The target is the DUF3221 domain-containing protein from Erysipelothrix.

Target sequence: MRFMKKNNRIVVLFLMFTLLIGCQATHQTRTLITDKSSINHPFIVTYVTGKFSEYGYSVNQDEQIKIYKDNEEKWTFIQTAPDNTESIITVMWDGQSEIAETIFVQVANKVVYKR

Starting binder sequence: PARPLTERDLRMLRRIFLRIIERAYEALGVPPEASREPAQRLASRLARAVVEHANRNPEVTREAIERLIDRLQDFADRDPRAFLDDLEEAFGPQ

Here is the predicted structure of the unmutated complex.
């Protein structure tokens, strides 16, 4: 009887850790793209630079934007400023088409758009 | 546009419209089982209509299509019922 009560508390804590680990496990594993020829880079850099500009963020050089493939339909673009703030755009995109949808924008560590 | 939209562009646009439409149904509390088929049908018809119009009219830029996507997202967020009603009127069962 007493051990069953102690075991129930341990089981609840274990379930809470499992749920937290499960939530973290759903976090995407992104792949850094280093080969620009594997994607439609000219389109997507122009697209992302233009989108940053709509939020008042001027990207000086597209070479500073890191490109991540999050999964088959999501891509994330990150620029780290000299002050170490991060500006981020996530898009729905297939890597080749000249059509994309912005679903997340962060400018200098501040989220400004999320869908 | 000067460079016509491709079959790949059509498929991407269909996926984008499907996402917007599914979120509109979800905002109205429609279960996915009831909304899946109409959402897929509306997304396909809307995407085909946009691509056909843009490819017939070279002056329609790719930036204009991006603005259309943004406006549809805003409309669906602000009034999902009116958004879906307008789509059904334009692209629903005949």
């Amino acid at each position: 009887m007493r051990f069953m009560k102690k075991n129930n508390r341990i089981v609840v804590l274990f379930l809470m850790f499992t749920l937290l680990i499960g939530c973290q496990a759903t976090h995407q594993t992104r792949t850094l793209i280093t080969d620009k020829s594997s994607i439609n880079h000219p389109f997507i850099v122009t697209y992302v630079t233009g989108k940053f500009s709509e939020y008042g963020y001027s990207v000086n050089q597209d070479e500073q934007i890191k490109i991540y493939k999050d999964n088959e339909e999501k891509w994330t673009f990150i620029q780290t400023a000299p002050d170490n703030t991060e500006s981020i755009i996530t898009v729905m995109w297939d890597g080749q088409s000249e059509i994309a949808e912005t679903i997340f924008v962060q400018v200098a560590n501040k989220v400004v758009y999320k869908r | 546009p000067a460079r016509p939209l491709t079959e790949r562009d059509l498929r991407m646009l269909r996926r984008i419209f499907l996402r917007i439409i599914e979120r509109a149904y979800e905002a109205l509390g429609v279960p996915p089982e009831a909304s899946r088929e109409p959402a897929q049908r509306l997304a396909s018809r809307l995407a085909r209509a946009v691509v056909e119009h843009a490819n017939r009219n070279p002056e329609v830029t790719r930036e204009a299509i991006e603005r259309l996507i943004d406006r549809l997202q805003d409309f669906a967020d602000r009034d999902p019922r009116a958004f879906l009603d307008d789509l059904e009127e334009a692209f629903g069962p005949q």

Nothing here was tested in an assay: all structures and effects on binding are model predictions.

Round 1 applies R3Q, L13D and E66D to the starting binder, the first template, and the variant is predicted to bind much worse. It has no reliable placement on the target. In the template, R3 in the N-terminal loop forms a salt bridge with target E98, L13 in helix 1 rests on target I99, and E66 in helix 3 meets target Y47. Losing a charge pair and putting a carboxylate beside isoleucine are both plausible costs.

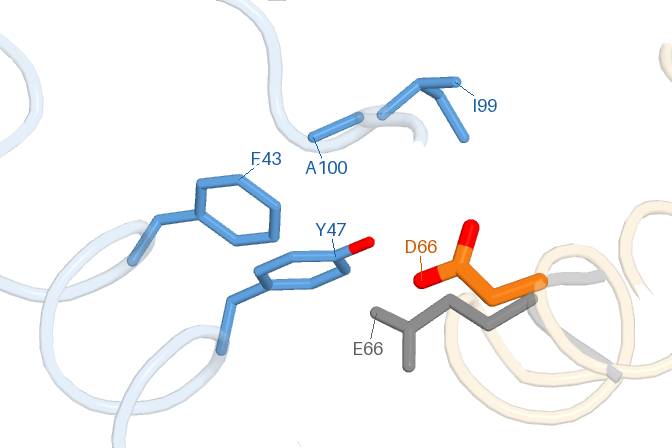
E66D near target F43, Y47, I99 and A100, with the old side chain gray, the new one orange and target residues blue. Only one of the repeated predictions is pictured each time, with dashes for its possible hydrogen bonds; the description keeps to bonds found in a majority of the models.

Round 2 combines R8K, L13Q and R19M in helix 1 and is predicted to destabilize the complex greatly. The mutations replace arginines paired with target D94 and E101, and make the leucine against target I99 polar. No dependable pose emerges, so their effects cannot be separated.

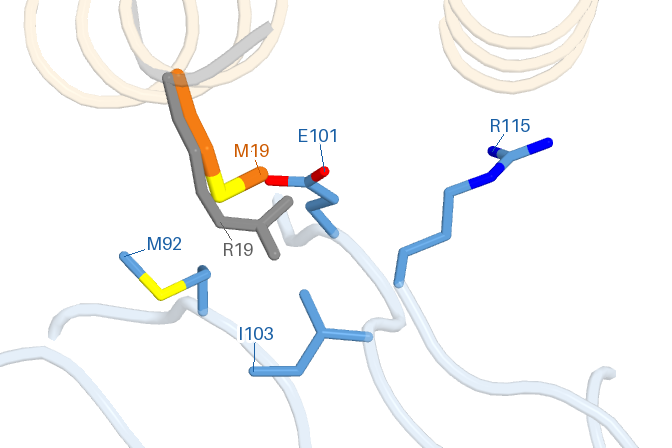
R19M near target M92, E101, I103 and R115.

With Q73N and D86E, round 3 is predicted to bind much better. In helix 3, Q73 hydrogen-bonds to target E101; the shorter N73 keeps that bond and adds bonds to target R115, including one involving the backbone. Position 86 in helix 4 has no lasting target contact in either form. The richer bonding is the likelier explanation, though neither mutation is tested alone. This variant becomes the template.

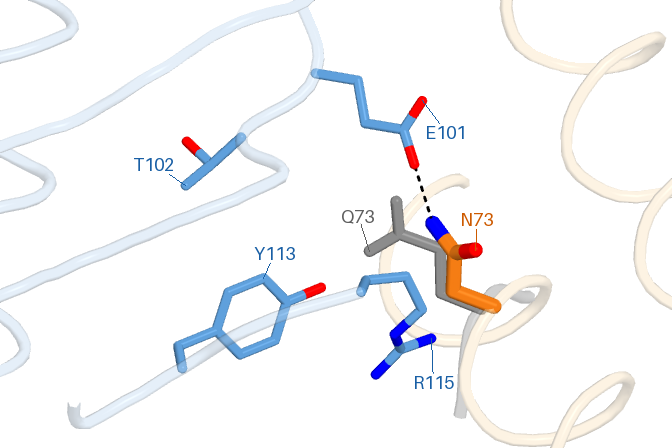
Q73N near target E101, T102, Y113 and R115.

Round 4 introduces I16V, R19L and R23F in helix 1, and predicted binding is much worse. V16 trades target A100 for M92, L19 keeps target M92 and reaches R115, and F23 only grazes target R115. Although the like-charge pairing of R23 with that arginine is gone, the loss of binder L5 and I69 contacts suggests a looser fit.

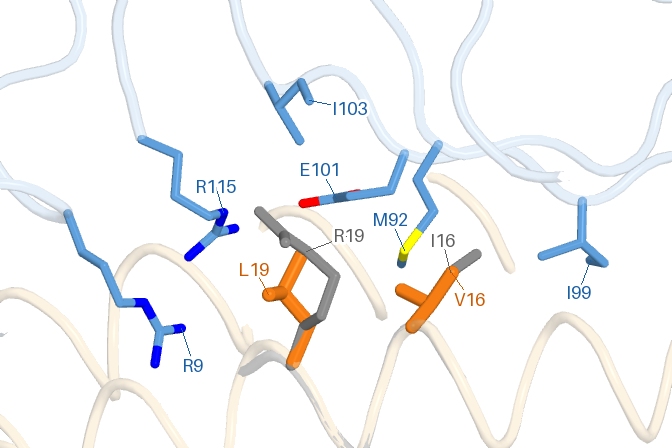
R19L and I16V near target M92, I99, E101, I103 and R115.

P38L in helix 2 and A64S in helix 3 leave predicted binding essentially unchanged in round 5. Neither position engages the target steadily, before or after, which may explain the tolerance. The binder moves and its I65 meets target I99, but the template is retained.

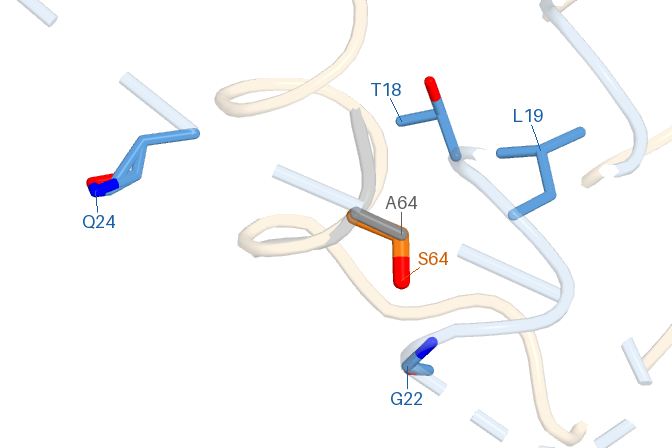
A64S near target T18, L19, G22 and Q24.

Round 6, with R3G and L5V in the N-terminal loop, is predicted to bind worse. Glycine gives up the salt bridge to target E98, and valine does not reach target I99 as leucine does. The binder repositions and its M12 also leaves I99, suggesting that the loop helps seat helix 1.

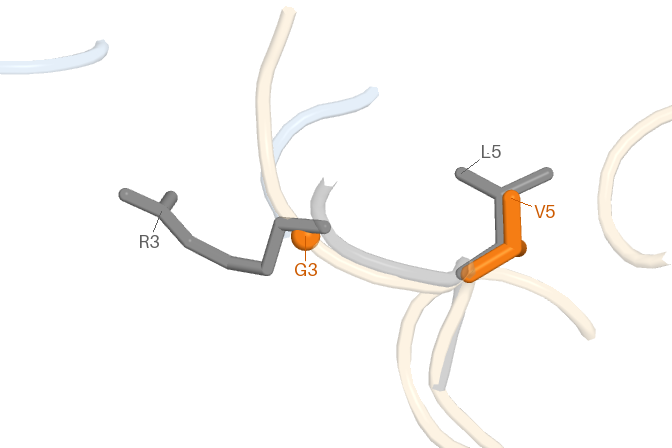
L5V and R3G, with no target residue close enough to draw.

In round 7, D9A, R62E and E66A are predicted to destabilize the complex. In helix 1, A9 cannot make the hydrogen bond from D9 to the backbone of target E98. In helix 3, E62 turns a salt bridge with E98 into a like-charge encounter, and A66 only brushes target Y47. Binder R3 also loses E98, so weaker anchoring there is a likely cause.

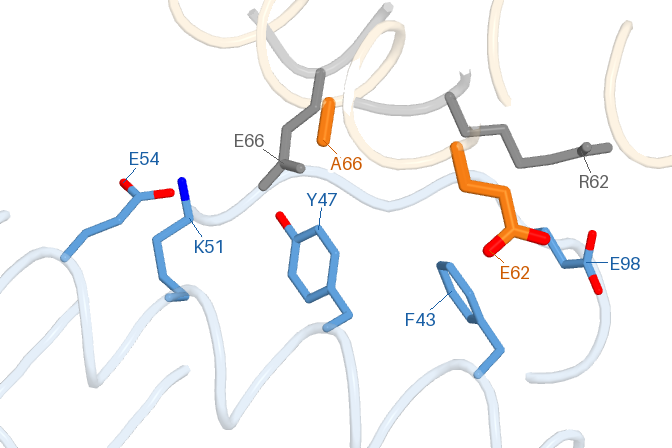
R62E and E66A near target F43, Y47, K51, E54 and E98.

Round 8 pairs D9F with R62E and is predicted to bind far worse. No convincing complex is modelled. Both original side chains hold target E98, whereas phenylalanine lacks a hydrogen-bonding group and glutamate should repel it.

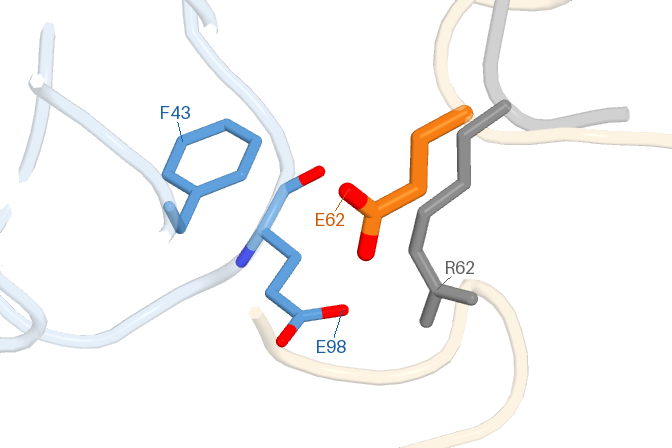
R62E near target F43 and E98.

L5N and R23E, in round 9, are predicted to destabilize the complex severely. The binder finds no settled position. Asparagine removes the hydrophobic contact of L5 with target I99. Glutamate might be expected to suit the nearby target R115 better than R23 does, but no benefit is evident in this combination.

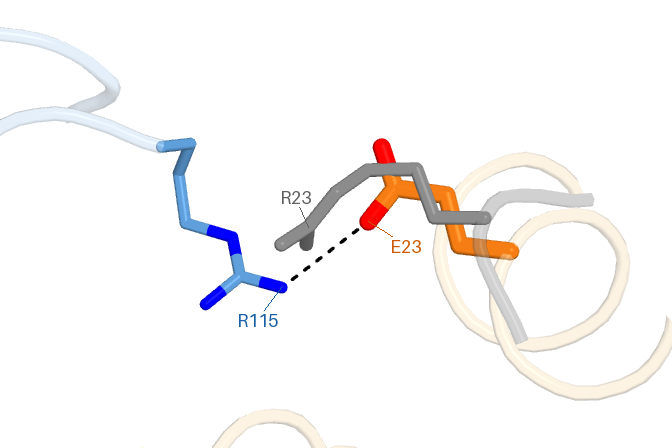
R23E near target R115.

Round 10 makes L13Y and I20E in helix 1, and the variant is predicted to bind much worse. Its placement is uncertain. Tyrosine may be too bulky for the leucine's place against target I99, while E20 puts an acid where isoleucine lightly contacts the acidic target E101.

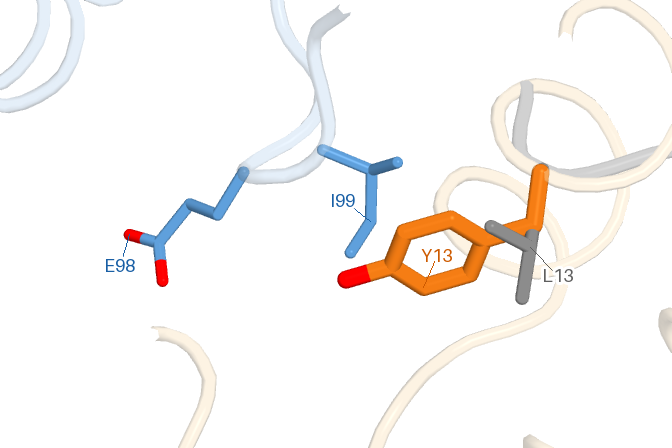
L13Y near target E98 and I99.

For R19Y and I69R in round 11, predicted binding is far worse. Y19 keeps target M92 and adds R115. In helix 3, R69 replaces nonpolar contact with target E101 by a salt bridge and bonds to the backbone of target A100. However, binder D9 loses its bond to target E98, and L5 and I16 lose contacts, so the new interactions may come at the expense of helix 1's fit.

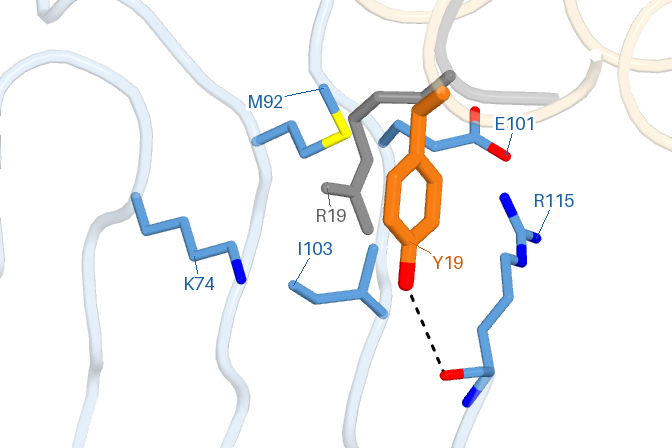
R19Y near target K74, M92, E101, I103 and R115.

Round 12 brings together R3V, D9F and I69E and is predicted to destabilize the complex greatly. No pose is well supported. The mutations remove the R3 salt bridge and D9 hydrogen bond to target E98, and probably set a negative charge against target E101.

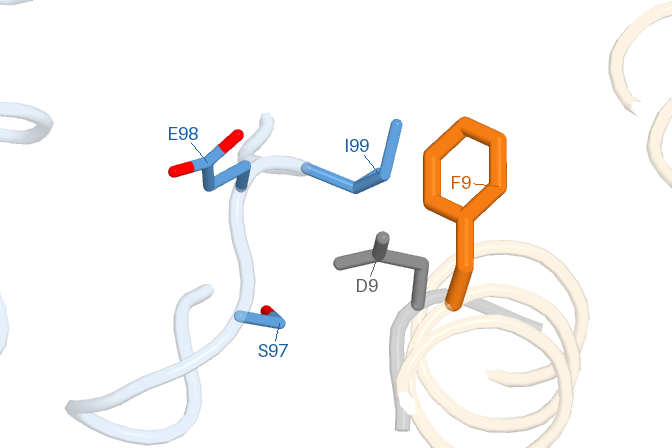
D9F near target S97, E98 and I99.

The round 13 variant, R8Y with M12L and I69L, is predicted to bind much worse. Y8 loses the salt bridge to target D94. In helix 1, M12 spans target M92, W93, D94, S97 and I99, whereas branched L12 keeps only W93. L69 merely skims target E101 and its neighbours, and the binder shifts. Side-chain shape therefore seems to matter, beyond hydrophobicity.

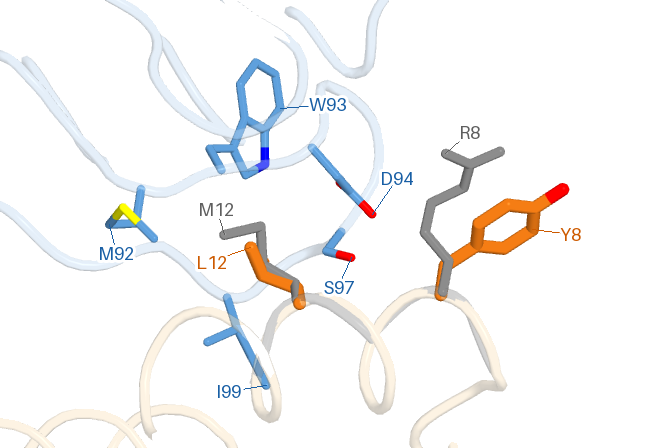
M12L and R8Y near target M92, W93, D94, S97 and I99.

In round 14, L13W and N73R are predicted to destabilize the complex severely. The binder cannot be placed reliably. Tryptophan may crowd target I99, and arginine replaces the compact hydrogen bonding of N73 with a long, positive side chain near target R115.

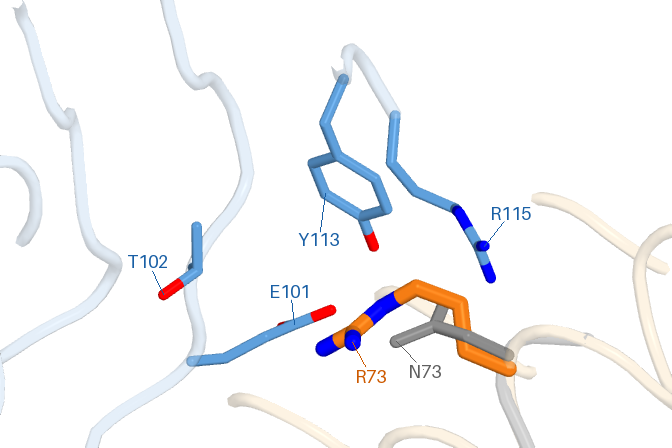
N73R near target E101, T102, Y113 and R115.

Round 15 tests L5A and R8H, which together are predicted to bind far worse. A5 falls short of target I99. H8 still lies against target Q96 and S97, but offers D94 a hydrogen bond in place of a salt bridge. These losses and an altered pose may account for the decline.

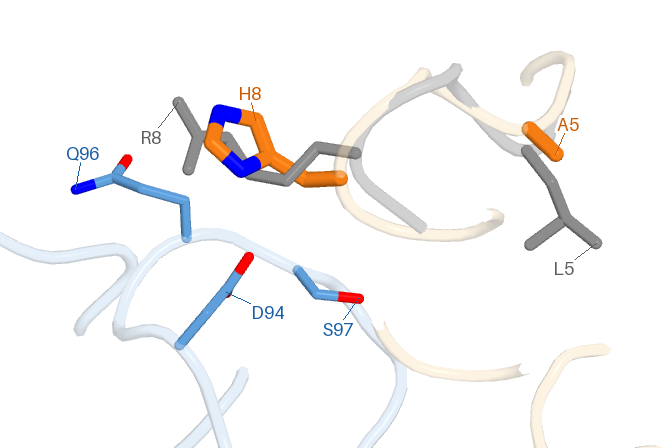
R8H and L5A near target D94, Q96 and S97.

R3N, D9E and D74H make little difference to predicted binding in round 16. N3 loses target E98, while E9 preserves the bond to its backbone despite sitting near its charge. In helix 3, H74 exchanges a salt bridge with target R115 for contact with target L20. As the binder moves, its R62 and I65 reach target I99, perhaps compensating. The template stays.

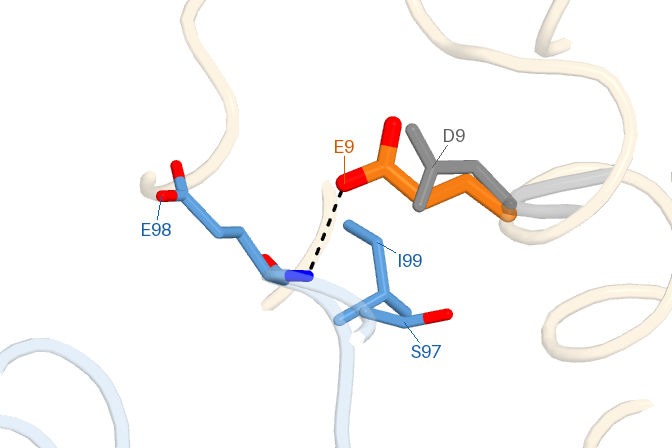
D9E near target S97, E98 and I99.

Round 17 introduces E26R, E66A and R81E and is predicted to stabilize the complex. Positions 26 in helix 1 and 81 in helix 4 have no persistent target contact before or after. A66 retains only faint contact with target Y47, the binder shifts, and its L5 leaves target I99. These contacts do not explain the gain. The variant becomes the template.

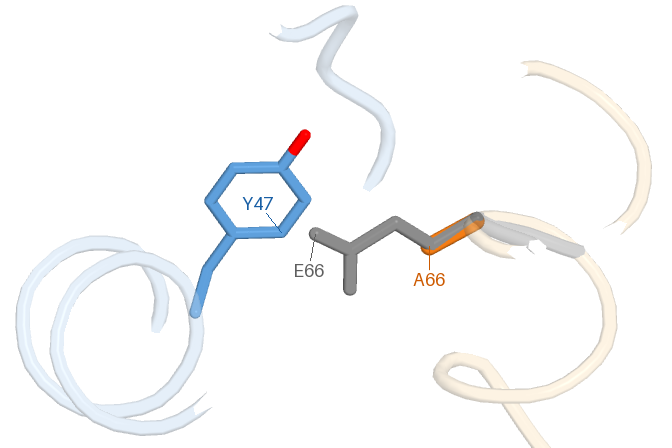
E66A near target Y47.

This template is the best design overall. It carries E26R, E66A, Q73N, R81E and D86E, has a confidently modelled interface, and is predicted to bind much better than the starting binder.

Final binder sequence: PARPLTERDLRMLRRIFLRIIERAYRALGVPPEASREPAQRLASRLARAVVEHANRNPEVTREAIARLIDRLNDFADRDPEAFLDELEEAFGPQ

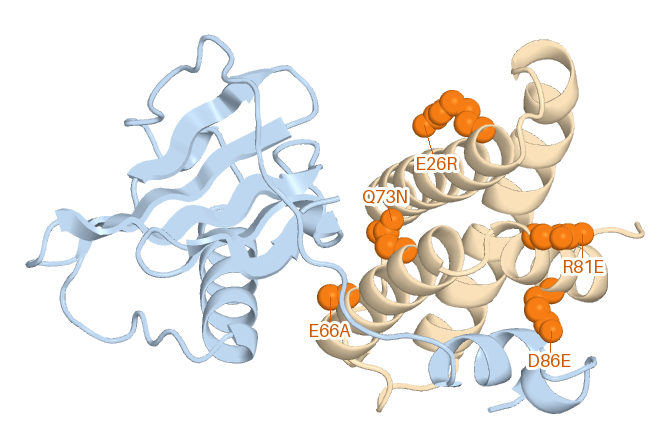
The final complex, with the target pale blue, the binder pale orange and side chains that differ from the start as orange spheres.

The predictions favor a binder that grips the target from M92 to E101 and also engages R115. Binder R8 pairs with target D94, R19 with E101, and R3 and R62 with E98, whose backbone takes a hydrogen bond from position 9. Nonpolar side chains complete the fit: flexible M12 across target M92, W93 and I99, L13 on I99, and I16 and I69 beside E101. At position 73, a short amide bonding to target E101 and R115 is favored. Binder D74 and D77 pair with R115 and D70 with target K51, while E89 and F91 meet target R9 and I10.

Because the mutations come in groups, individual preferences remain inferences. The predictions argue against polar or aromatic replacements at binder position 13, glutamate at 62, phenylalanine at 9, charges at 69, and replacing R8 or R19. Positions 38, 64 and 66 appear more tolerant, and the salt bridges from R3 and D74 may be dispensable when other contacts compensate.